Client: The target is a thioredoxin-dependent peroxiredoxin from Betaproteobacteria: MQIDDFVAAATSGKTVKLSELRGKRVLVYFYPKDDTPGCTVEGMDFSRLYAEFQALNCEIFGVSRDSLSSHEKFKCKLEMPFELLSDPDEVLCKQFDVMKLKNSYGKEVMGVERSTFLFDEAGQLLQAWRGVKSAEHAQSVLDYLKSL

My starting antibody Fv is: VH: EVQLQESGPSLVKPSQTLSLTCSVTGDSITDDGWSWIRKFPGNKLEYMGYIDKDGSTYYHPSLKSRISITRDTSKNQYYLQLNSVTTEDTATYYCASQWDGVWGAGTTVTVSS VL: DIVLTQSPATLSVTPGDSVSLSCRASQSIEPLLHWYQQKSHESPRLLIKYAALRASGIPSRFSGSGSGTDFTLSINSVETEDFGMYFCQQLLKQPLTFGGGTKLEIK

A model of the two together, with the target as the first chain:
């Protein structure tokens, strides 16, 4: 998979463009939906570990199909120190190929597969995690980053 | 501060429909998910279902044929309908936020002839 | 359905005692568990979210621990207002389920 660039509306009135983040590692994690328990645990874990990611020159962004308004509330509730990207039209979801058929309460629906992507300082995709569980995932990513 | 308050009848006859209203203040009901939970005599709690912020619903499988959860966004209210009640539906009914652990005061409904 | 088993069913203590309440899940629920307190004639009150995080306004004598299948609610130095029912709730899989409760009562 080749990701050259992306642009997205973000919380705090920002626009995030990957090509403007050269010189930093960039972690982008996709999650299904604001406020759900798994997404809350994952967001809290990344928030708790954020200072360690910064010490390794790594910025974090969370992505879901929720609106910016929903993201602002979610970020505030968890006191997230990083920005959330709004992807209501599935532009990023399709670009990163994270839309999958999922079993939701006995029905097959299209949804976001929990996935994380790490870009190096030159903007090249360095590592991808697809179909991950919410618990312990943020620590796994940090451990990988420390091994570099 | 989010607050929830149930309203509706305290007595319903068997075979009738139980209809309850939850009034929500301090948040827009389109910004979160909202659930109905009941507590039976003997302190057993049962999660009945929810309505999500996009209006989609989930229902407990044992209630699926009888339950409906709807909302009126202009009134900031959501509703429970439970059809064909029996005495086994006697319980205290709570509305609650889906994930944040905020509950209403509860309303006791007795199903009796 | 995921079954939550709470033990003991009743715990009789004197104010000032420290206690632990157990919630065991029939399968891993990660840390996706809430603890509630319910006093007589009141609605449930959220104490601990996601196994270990105190909810807003909850005194520091309450703490939670555990992940996977075994979860503990601890109360350090029980106060008279702490007597009542305690429930755990799992948040991993629908239908969401509750434990049968532990009654904390004065000895």
């Amino acid at each position: 998979m080749q990701i050259d660039d992306f642009v997205a509306a973000a919380t705090s009135g920002k626009t995030v463009k990957l090509s403007e983040l050269r010189g930093k590692r960039v972690l982008v994690y996709f999650y299904p939906k604001d406020d759900t328990p798994g997404c809350t645990v994952e967001g809290m874990d990344f928030s708790r570990l954020y200072a360690e990611f910064q010490a390794l020159n790594c910025e974090i962004f969370g992505v879901s199909r929720d609106s910016l308004s929903s993201h602002e509330k979610f970020k505030c509730k968890l006191e997230m120190p990083f920005e959330l990207l709004s992807d209501p039209d599935e532009v990023l979801c399709k670009q990163f190929d994270v839309m999958k058929l999922k079993n939701s309460y006995g029905k097959e629906v299209m949804g976001v597969e929990r996935s994380t992507f790490l870009f190096d300082e030159a903007g090249q995709l360095l590592q991808a995690w697809r179909g991950v569980k919410s618990a312990e995932h943020a620590q796994s990513v940090l451990d990988y980053l420390k091994s570099l | 501060e989010v607050q929830l308050q149930e309203s509706g009848p305290s007595l319903v006859k068997p075979s009738q429909t139980l209809s309850l209203t939850c009034s929500v203040t301090g948040d827009s009901i389109t910004d979160d998910g909202w659930s109905w939970i009941r507590k039976f005599p003997g302190n057993k709690l049962e999660y009945m279902g929810y309505i999500d912020k996009d209006g989609s619903t989930y229902y407990h499988p044992s209630l699926k044929s009888r339950i409906s959860i709807t909302r009126d966004t202009s009134k900031n209210q959501y509703y429970l309908q439970l059809n064909s009640v029996t005495t086994e539906d006697t319980a205290t009914y709570y509305c609650a936020s889906q994930w944040d652990g905020v509950w209403g005061a509860g309303t006791t409904v007795t199903v009796s002839s | 359905d995921i079954v939550l088993t709470q033990s003991p069913a009743t715990l009789s203590v004197t104010p000032g005692d420290s206690v632990s309440l157990s919630c065991r899940a029939s399968q891993s629920i990660e840390p996706l568990l809430h603890w509630y307190q319910q006093k007589s004639h009141e609605s449930p009150r959220l104490l601990i979210k996601y196994a270990a995080l105190r909810a807003s306004g909850i005194p520091s004598r309450f703490s939670g621990s555990g992940s996977g299948t075994d979860f503990t609610l601890s109360i350090n130095s029980v106060e008279t207002e702490d007597f009542g029912m305690y429930f755990c709730q799992q948040l991993l899989k629908q239908p969401l389920t509750f434990g049968g409760g532990t009654k904390l009562e004065i000895k």

Where does it sit?

Consultant: Over target P37, T40, V41 and M44, a largely nonpolar helical patch covered by the light chain. Heavy W99 rests on target D35 through P37, while heavy-chain aspartates pair with target K33, K73 and K77. All structures and outcomes here are predictions, not measurements, and real binding may differ. Numbering runs sequentially along each chain; residues not marked heavy or light are the target's.

Client: I'm tempted to drop the mutant with heavy K53R and light Y50L. Would I miss a better binder?

Consultant: Yes, keep it; it is predicted to bind better. In CDR-H2, heavy R53 trades lysine's links to D66 and S70 for a hydrogen bond to the D34 backbone, despite nearing positive K33. In CDR-L2, light L50 keeps P37 and T40 and exchanges M44 for V41. Either mutation could be responsible. This becomes the parent, the design we build on.

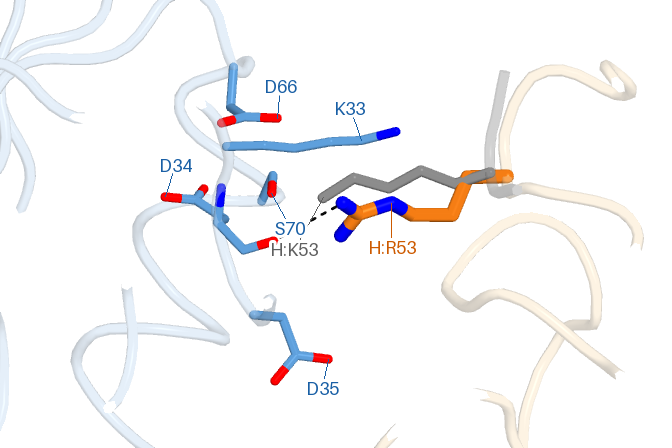
Heavy K53R near target K33, D34, D66 and S70, with the old side chain gray, the new orange and target residues blue. The close-ups each come from a single predicted structure, whose polar contacts are dashed; some don't hold up in repeat predictions, and the text doesn't count them.

Client: Would heavy D100K with light P31R hurt the binder's grip?

Consultant: Yes, predicted binding weakens sharply, with no reliable pose. In the parent, heavy D100 in CDR-H3 pairs with K77, and light P31 in CDR-L1 lies against V41 and A135. Reversing the aspartate's charge may repel K77, and arginine may suit that nonpolar spot poorly.

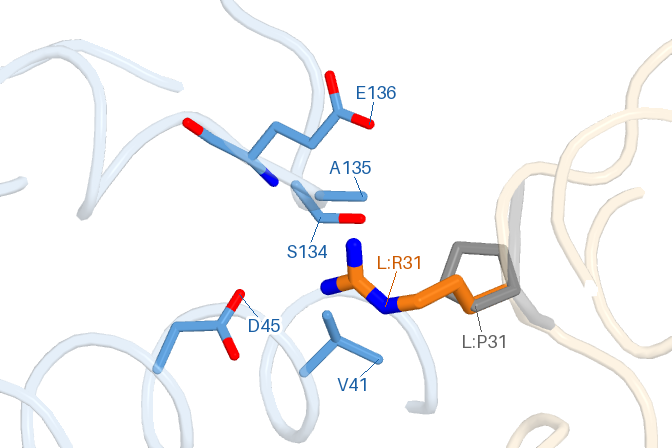
Light P31R, laid onto the parent's pose, near target V41, D45 and A135.

Client: How should light E30Y with light L91G rank against the parent?

Consultant: About level in the predictions, so the parent stays. Light Y30 loses glutamate's hydrogen bond to S134 without finding a lasting partner, and light G91 in CDR-L3 only grazes P37, which leucine covers. The pose shifts, and heavy D27 replaces heavy D31 in the salt bridge to K73, so gains may offset losses.

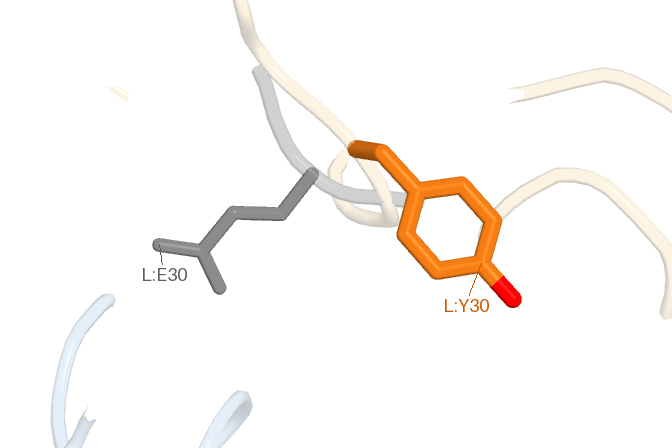
Light E30Y, with the parent laid onto the new pose.

Client: Is it true that heavy D31L with light L50Q would leave binding unaffected?

Consultant: No, binding is expected to drop steeply, and the pose is uncertain. Leucine cannot keep the salt bridge from heavy D31 in CDR-H1 to K73, while glutamine brings a polar amide where light L50 meets P37, T40 and V41. Either could be costly.

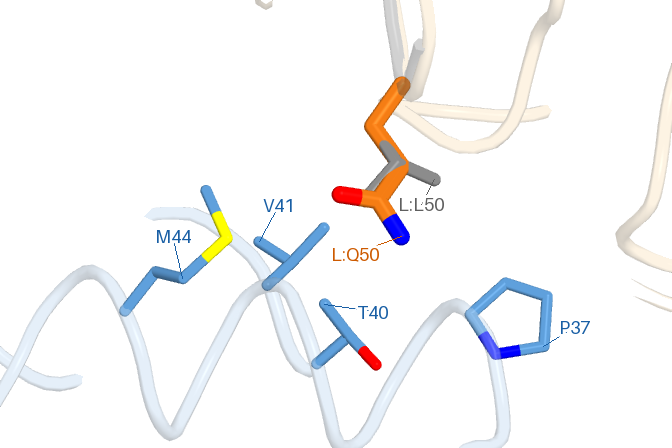
Light L50Q, laid onto the parent's pose, beside target P37, T40, V41 and M44.

Client: Would I miss a better binder by skipping light E30Y with light P31Q?

Consultant: Yes, modelled binding improves, and this is the new parent. In a shifted pose, light Y30 takes over V41 and A135 from the proline, and light Q31 reaches M44. Heavy R53 and heavy W99 gain hydrogen bonds to the D35 backbone, and K73 pairs with heavy D27 instead of heavy D31. The same tyrosine finds no partner in the earlier mutant, so its value probably depends on its neighbors.

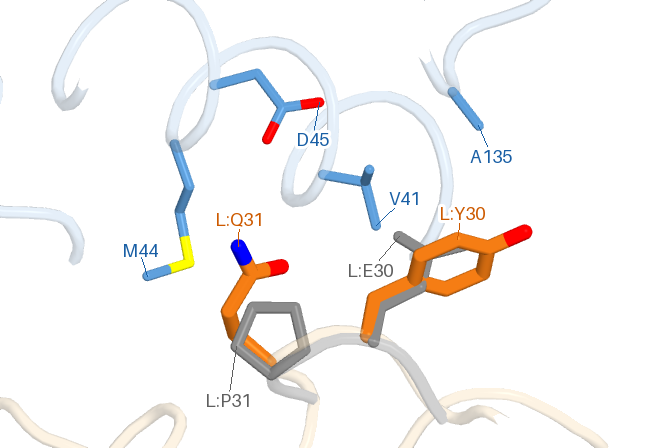
Light E30Y and light P31Q near target V41, M44 and A135, with the parent laid onto the new pose.

Client: Would heavy D52K with heavy R53S loosen the grip?

Consultant: Yes, severely, according to the prediction, which settles on no clear pose. Serine is probably too short to reach the D34 and D35 backbone as heavy R53 does, and heavy D52K may put an unwelcome positive charge near K33.

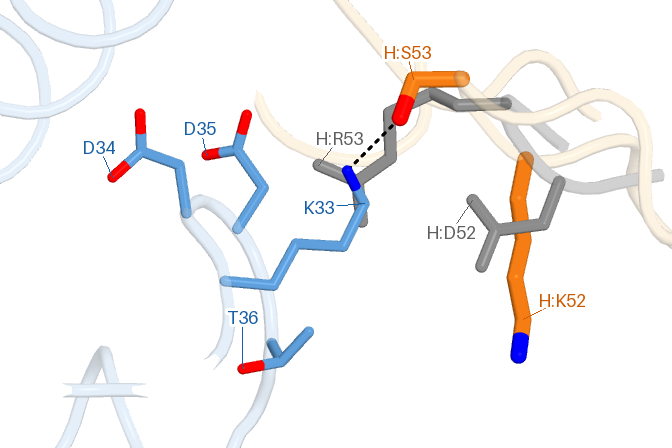
Heavy D52K and heavy R53S beside target K33 through T36.

Client: Where does light Y30H with light L92I rank?

Consultant: Level with the parent in computed binding, so neither is carried forward. The smaller ring of light H30 keeps V41 but loses A135. Light I92 only skims P37 and V41, remaining peripheral like the leucine it replaces.

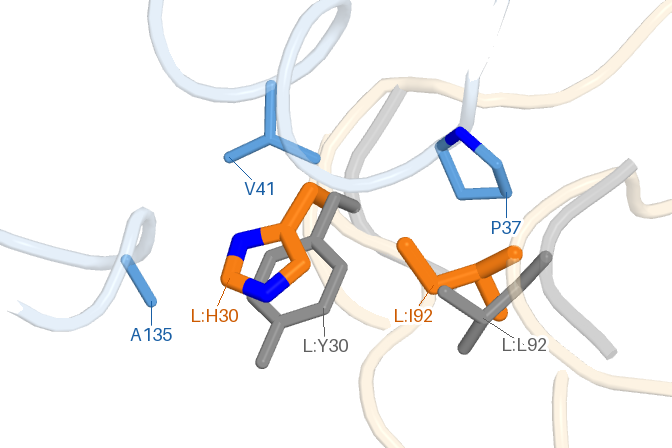
Light Y30H and light L92I near target P37, V41 and A135.

Client: Can I assume heavy R53T with light L91F leaves binding unchanged?

Consultant: No, predicted binding falls a long way, without a dependable pose. Threonine likely forfeits arginine's backbone hydrogen bonds. Light L91 only brushes P37 in this parent, but a bulkier ring there might crowd the interface.

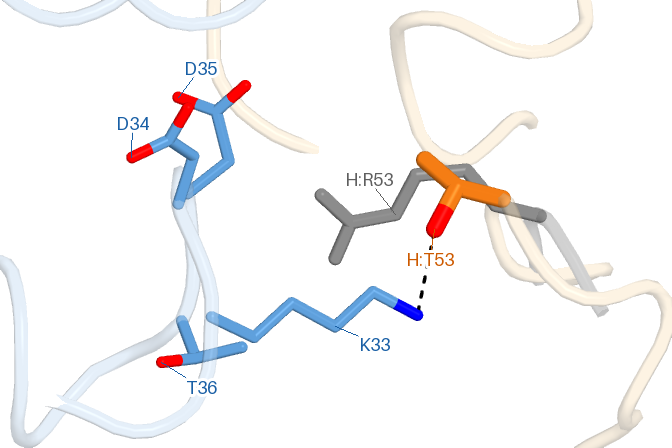
Heavy R53T beside target K33 through T36.

Client: I'm inclined to cut heavy R53W with light Q31I. Would that cost me a better binder?

Consultant: No, drop it; expected binding declines greatly, and its placement is unclear. A rigid tryptophan probably cannot reproduce arginine's bonds to D34 and D35, and branched isoleucine may fit against M44 less well than light Q31.

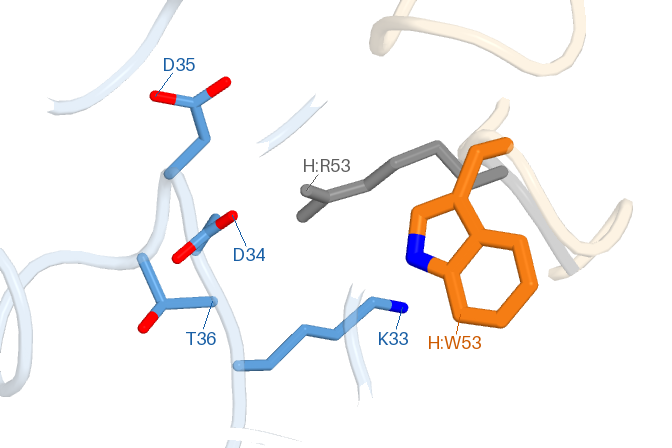
Heavy R53W, laid onto the parent's pose, near target K33 through T36.

Client: Would heavy D32S with light L50F weaken the hold?

Consultant: No, it is predicted to strengthen it, and both mutations enter the parent. Heavy S32 makes no lasting contact but removes a negative charge near D35. Light F50 keeps leucine's current contacts with T40, M44 and L78 and adds K77. Less repulsion and fuller packing are both plausible causes.

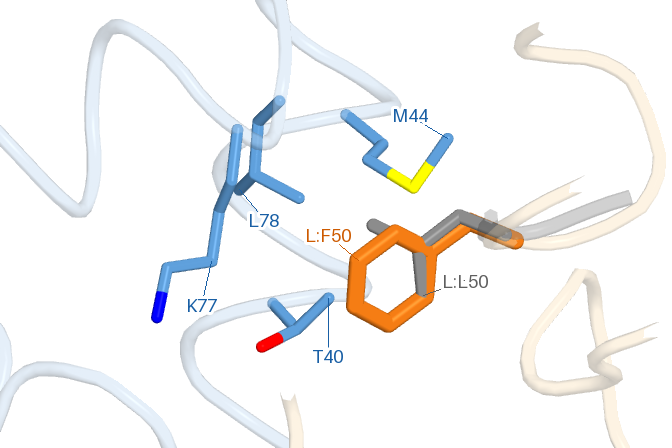
Light L50F among target T40, M44, K77 and L78.

Client: How does heavy R53Y with heavy W99V compare with this parent?

Consultant: Far below it in modelled binding, with no trustworthy pose. Heavy W99 spans D35, T36 and P37 and hydrogen-bonds to the D35 backbone, which a small valine side chain can hardly match. Heavy R53's bond to D34 is probably lost too.

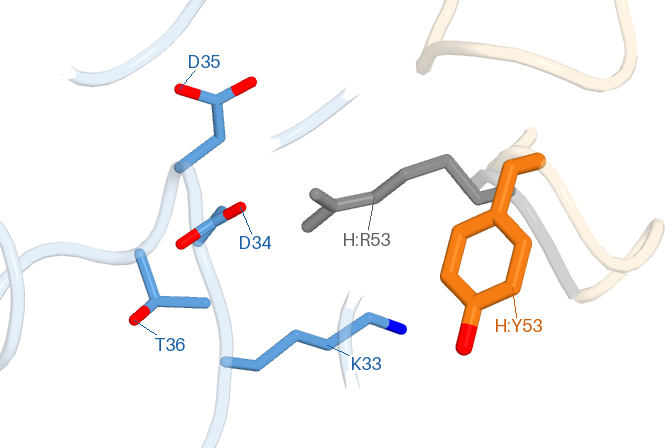
Heavy R53Y, laid onto the parent's pose, near target K33 through T36.

Client: Would binding be unaffected by light Y30R with light F50R?

Consultant: No, computed binding plunges, and no pose is convincing. Light Y30 covers V41 and A135, and light F50 lies against M44 and L78. Replacing both rings with charged side chains likely mismatches these nonpolar surfaces, and light R50 may also repel K77.

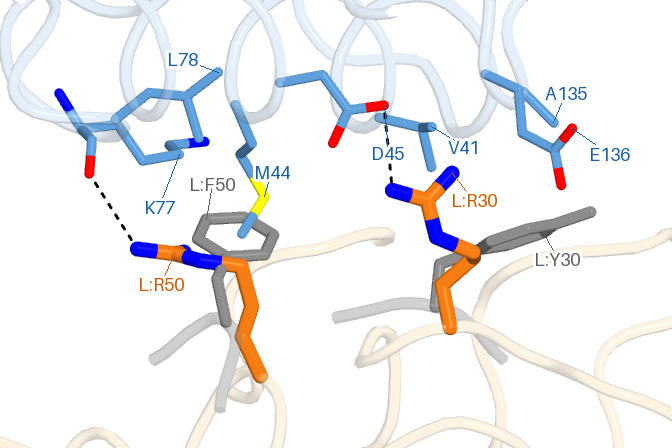
Light Y30R and light F50R near target V41, M44, K77, L78 and A135.

Client: If I leave out light Y30R with light F50L, do I miss an improvement?

Consultant: No, it is predicted to bind much worse. Light R30 still touches V41 and A135, light L50 loses only K77, and heavy R53 even gains a salt bridge to D66. These contacts don't explain so large a decline, though charge against a nonpolar surface may contribute.

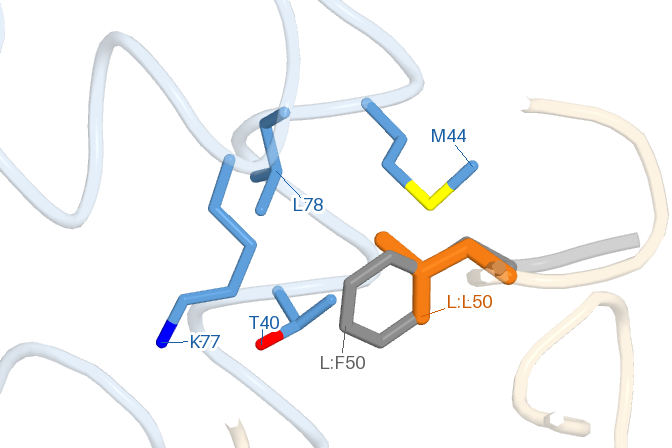
Light F50L among target T40, M44, K77 and L78.

Client: Would heavy R53P with light F50Y hurt the grip?

Consultant: Yes, expected binding is far weaker. Heavy P53 loses arginine's contacts with K33 and D34. Light Y50 keeps T40 and M44 but gives up K77 and L78, and light L53 leaves E79. The added hydroxyl's effect cannot be separated from the proline's.

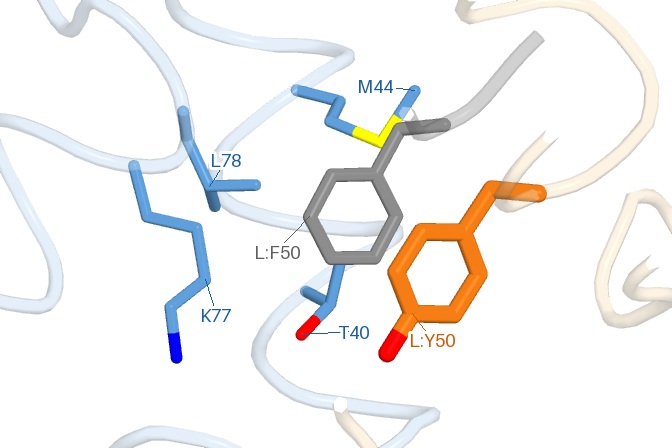
Light F50Y among target T40, M44, K77 and L78.

Client: Which design comes out best?

Consultant: The one carrying heavy D32S and K53R with light E30Y, P31Q and Y50F. It has a confidently modelled interface and is predicted to bind far better than the start: VH: EVQLQESGPSLVKPSQTLSLTCSVTGDSITDSGWSWIRKFPGNKLEYMGYIDRDGSTYYHPSLKSRISITRDTSKNQYYLQLNSVTTEDTATYYCASQWDGVWGAGTTVTVSS VL: DIVLTQSPATLSVTPGDSVSLSCRASQSIYQLLHWYQQKSHESPRLLIKFAALRASGIPSRFSGSGSGTDFTLSINSVETEDFGMYFCQQLLKQPLTFGGGTKLEIK

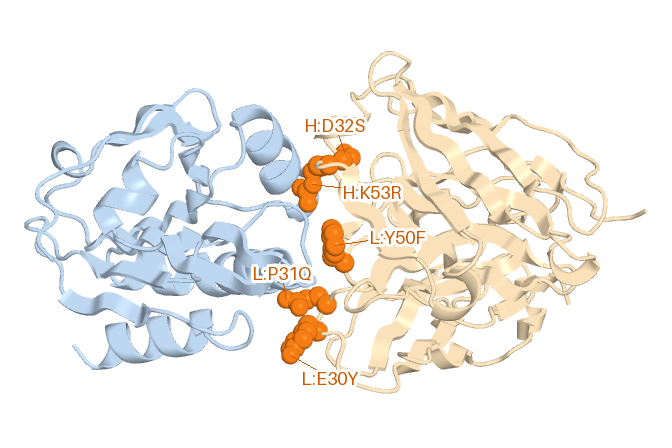
The final complex, target pale blue and binder pale orange, with side chains that differ from the start as orange spheres.

Client: So what does this target want from a binder?

Consultant: The predictions favor rings and nonpolar side chains over its helical patch: light F50 against T40, M44, K77 and L78, tyrosine or histidine at light 30 on V41, and light L32 on P37. Light Q31 suits the edge, touching M44 and hydrogen-bonding to D45. They also favor heavy R53 and heavy W99 as hydrogen-bond donors to the D34 and D35 backbone, acidic heavy D27 and heavy D100 facing K73 and K77, and perhaps a neutral heavy 32 near D35.

They argue against arginine at light 30, glutamine or arginine at light 50, lysines facing the target's lysines, and short or aromatic replacements for heavy R53. Because the mutations come in pairs, each single-position preference remains an inference.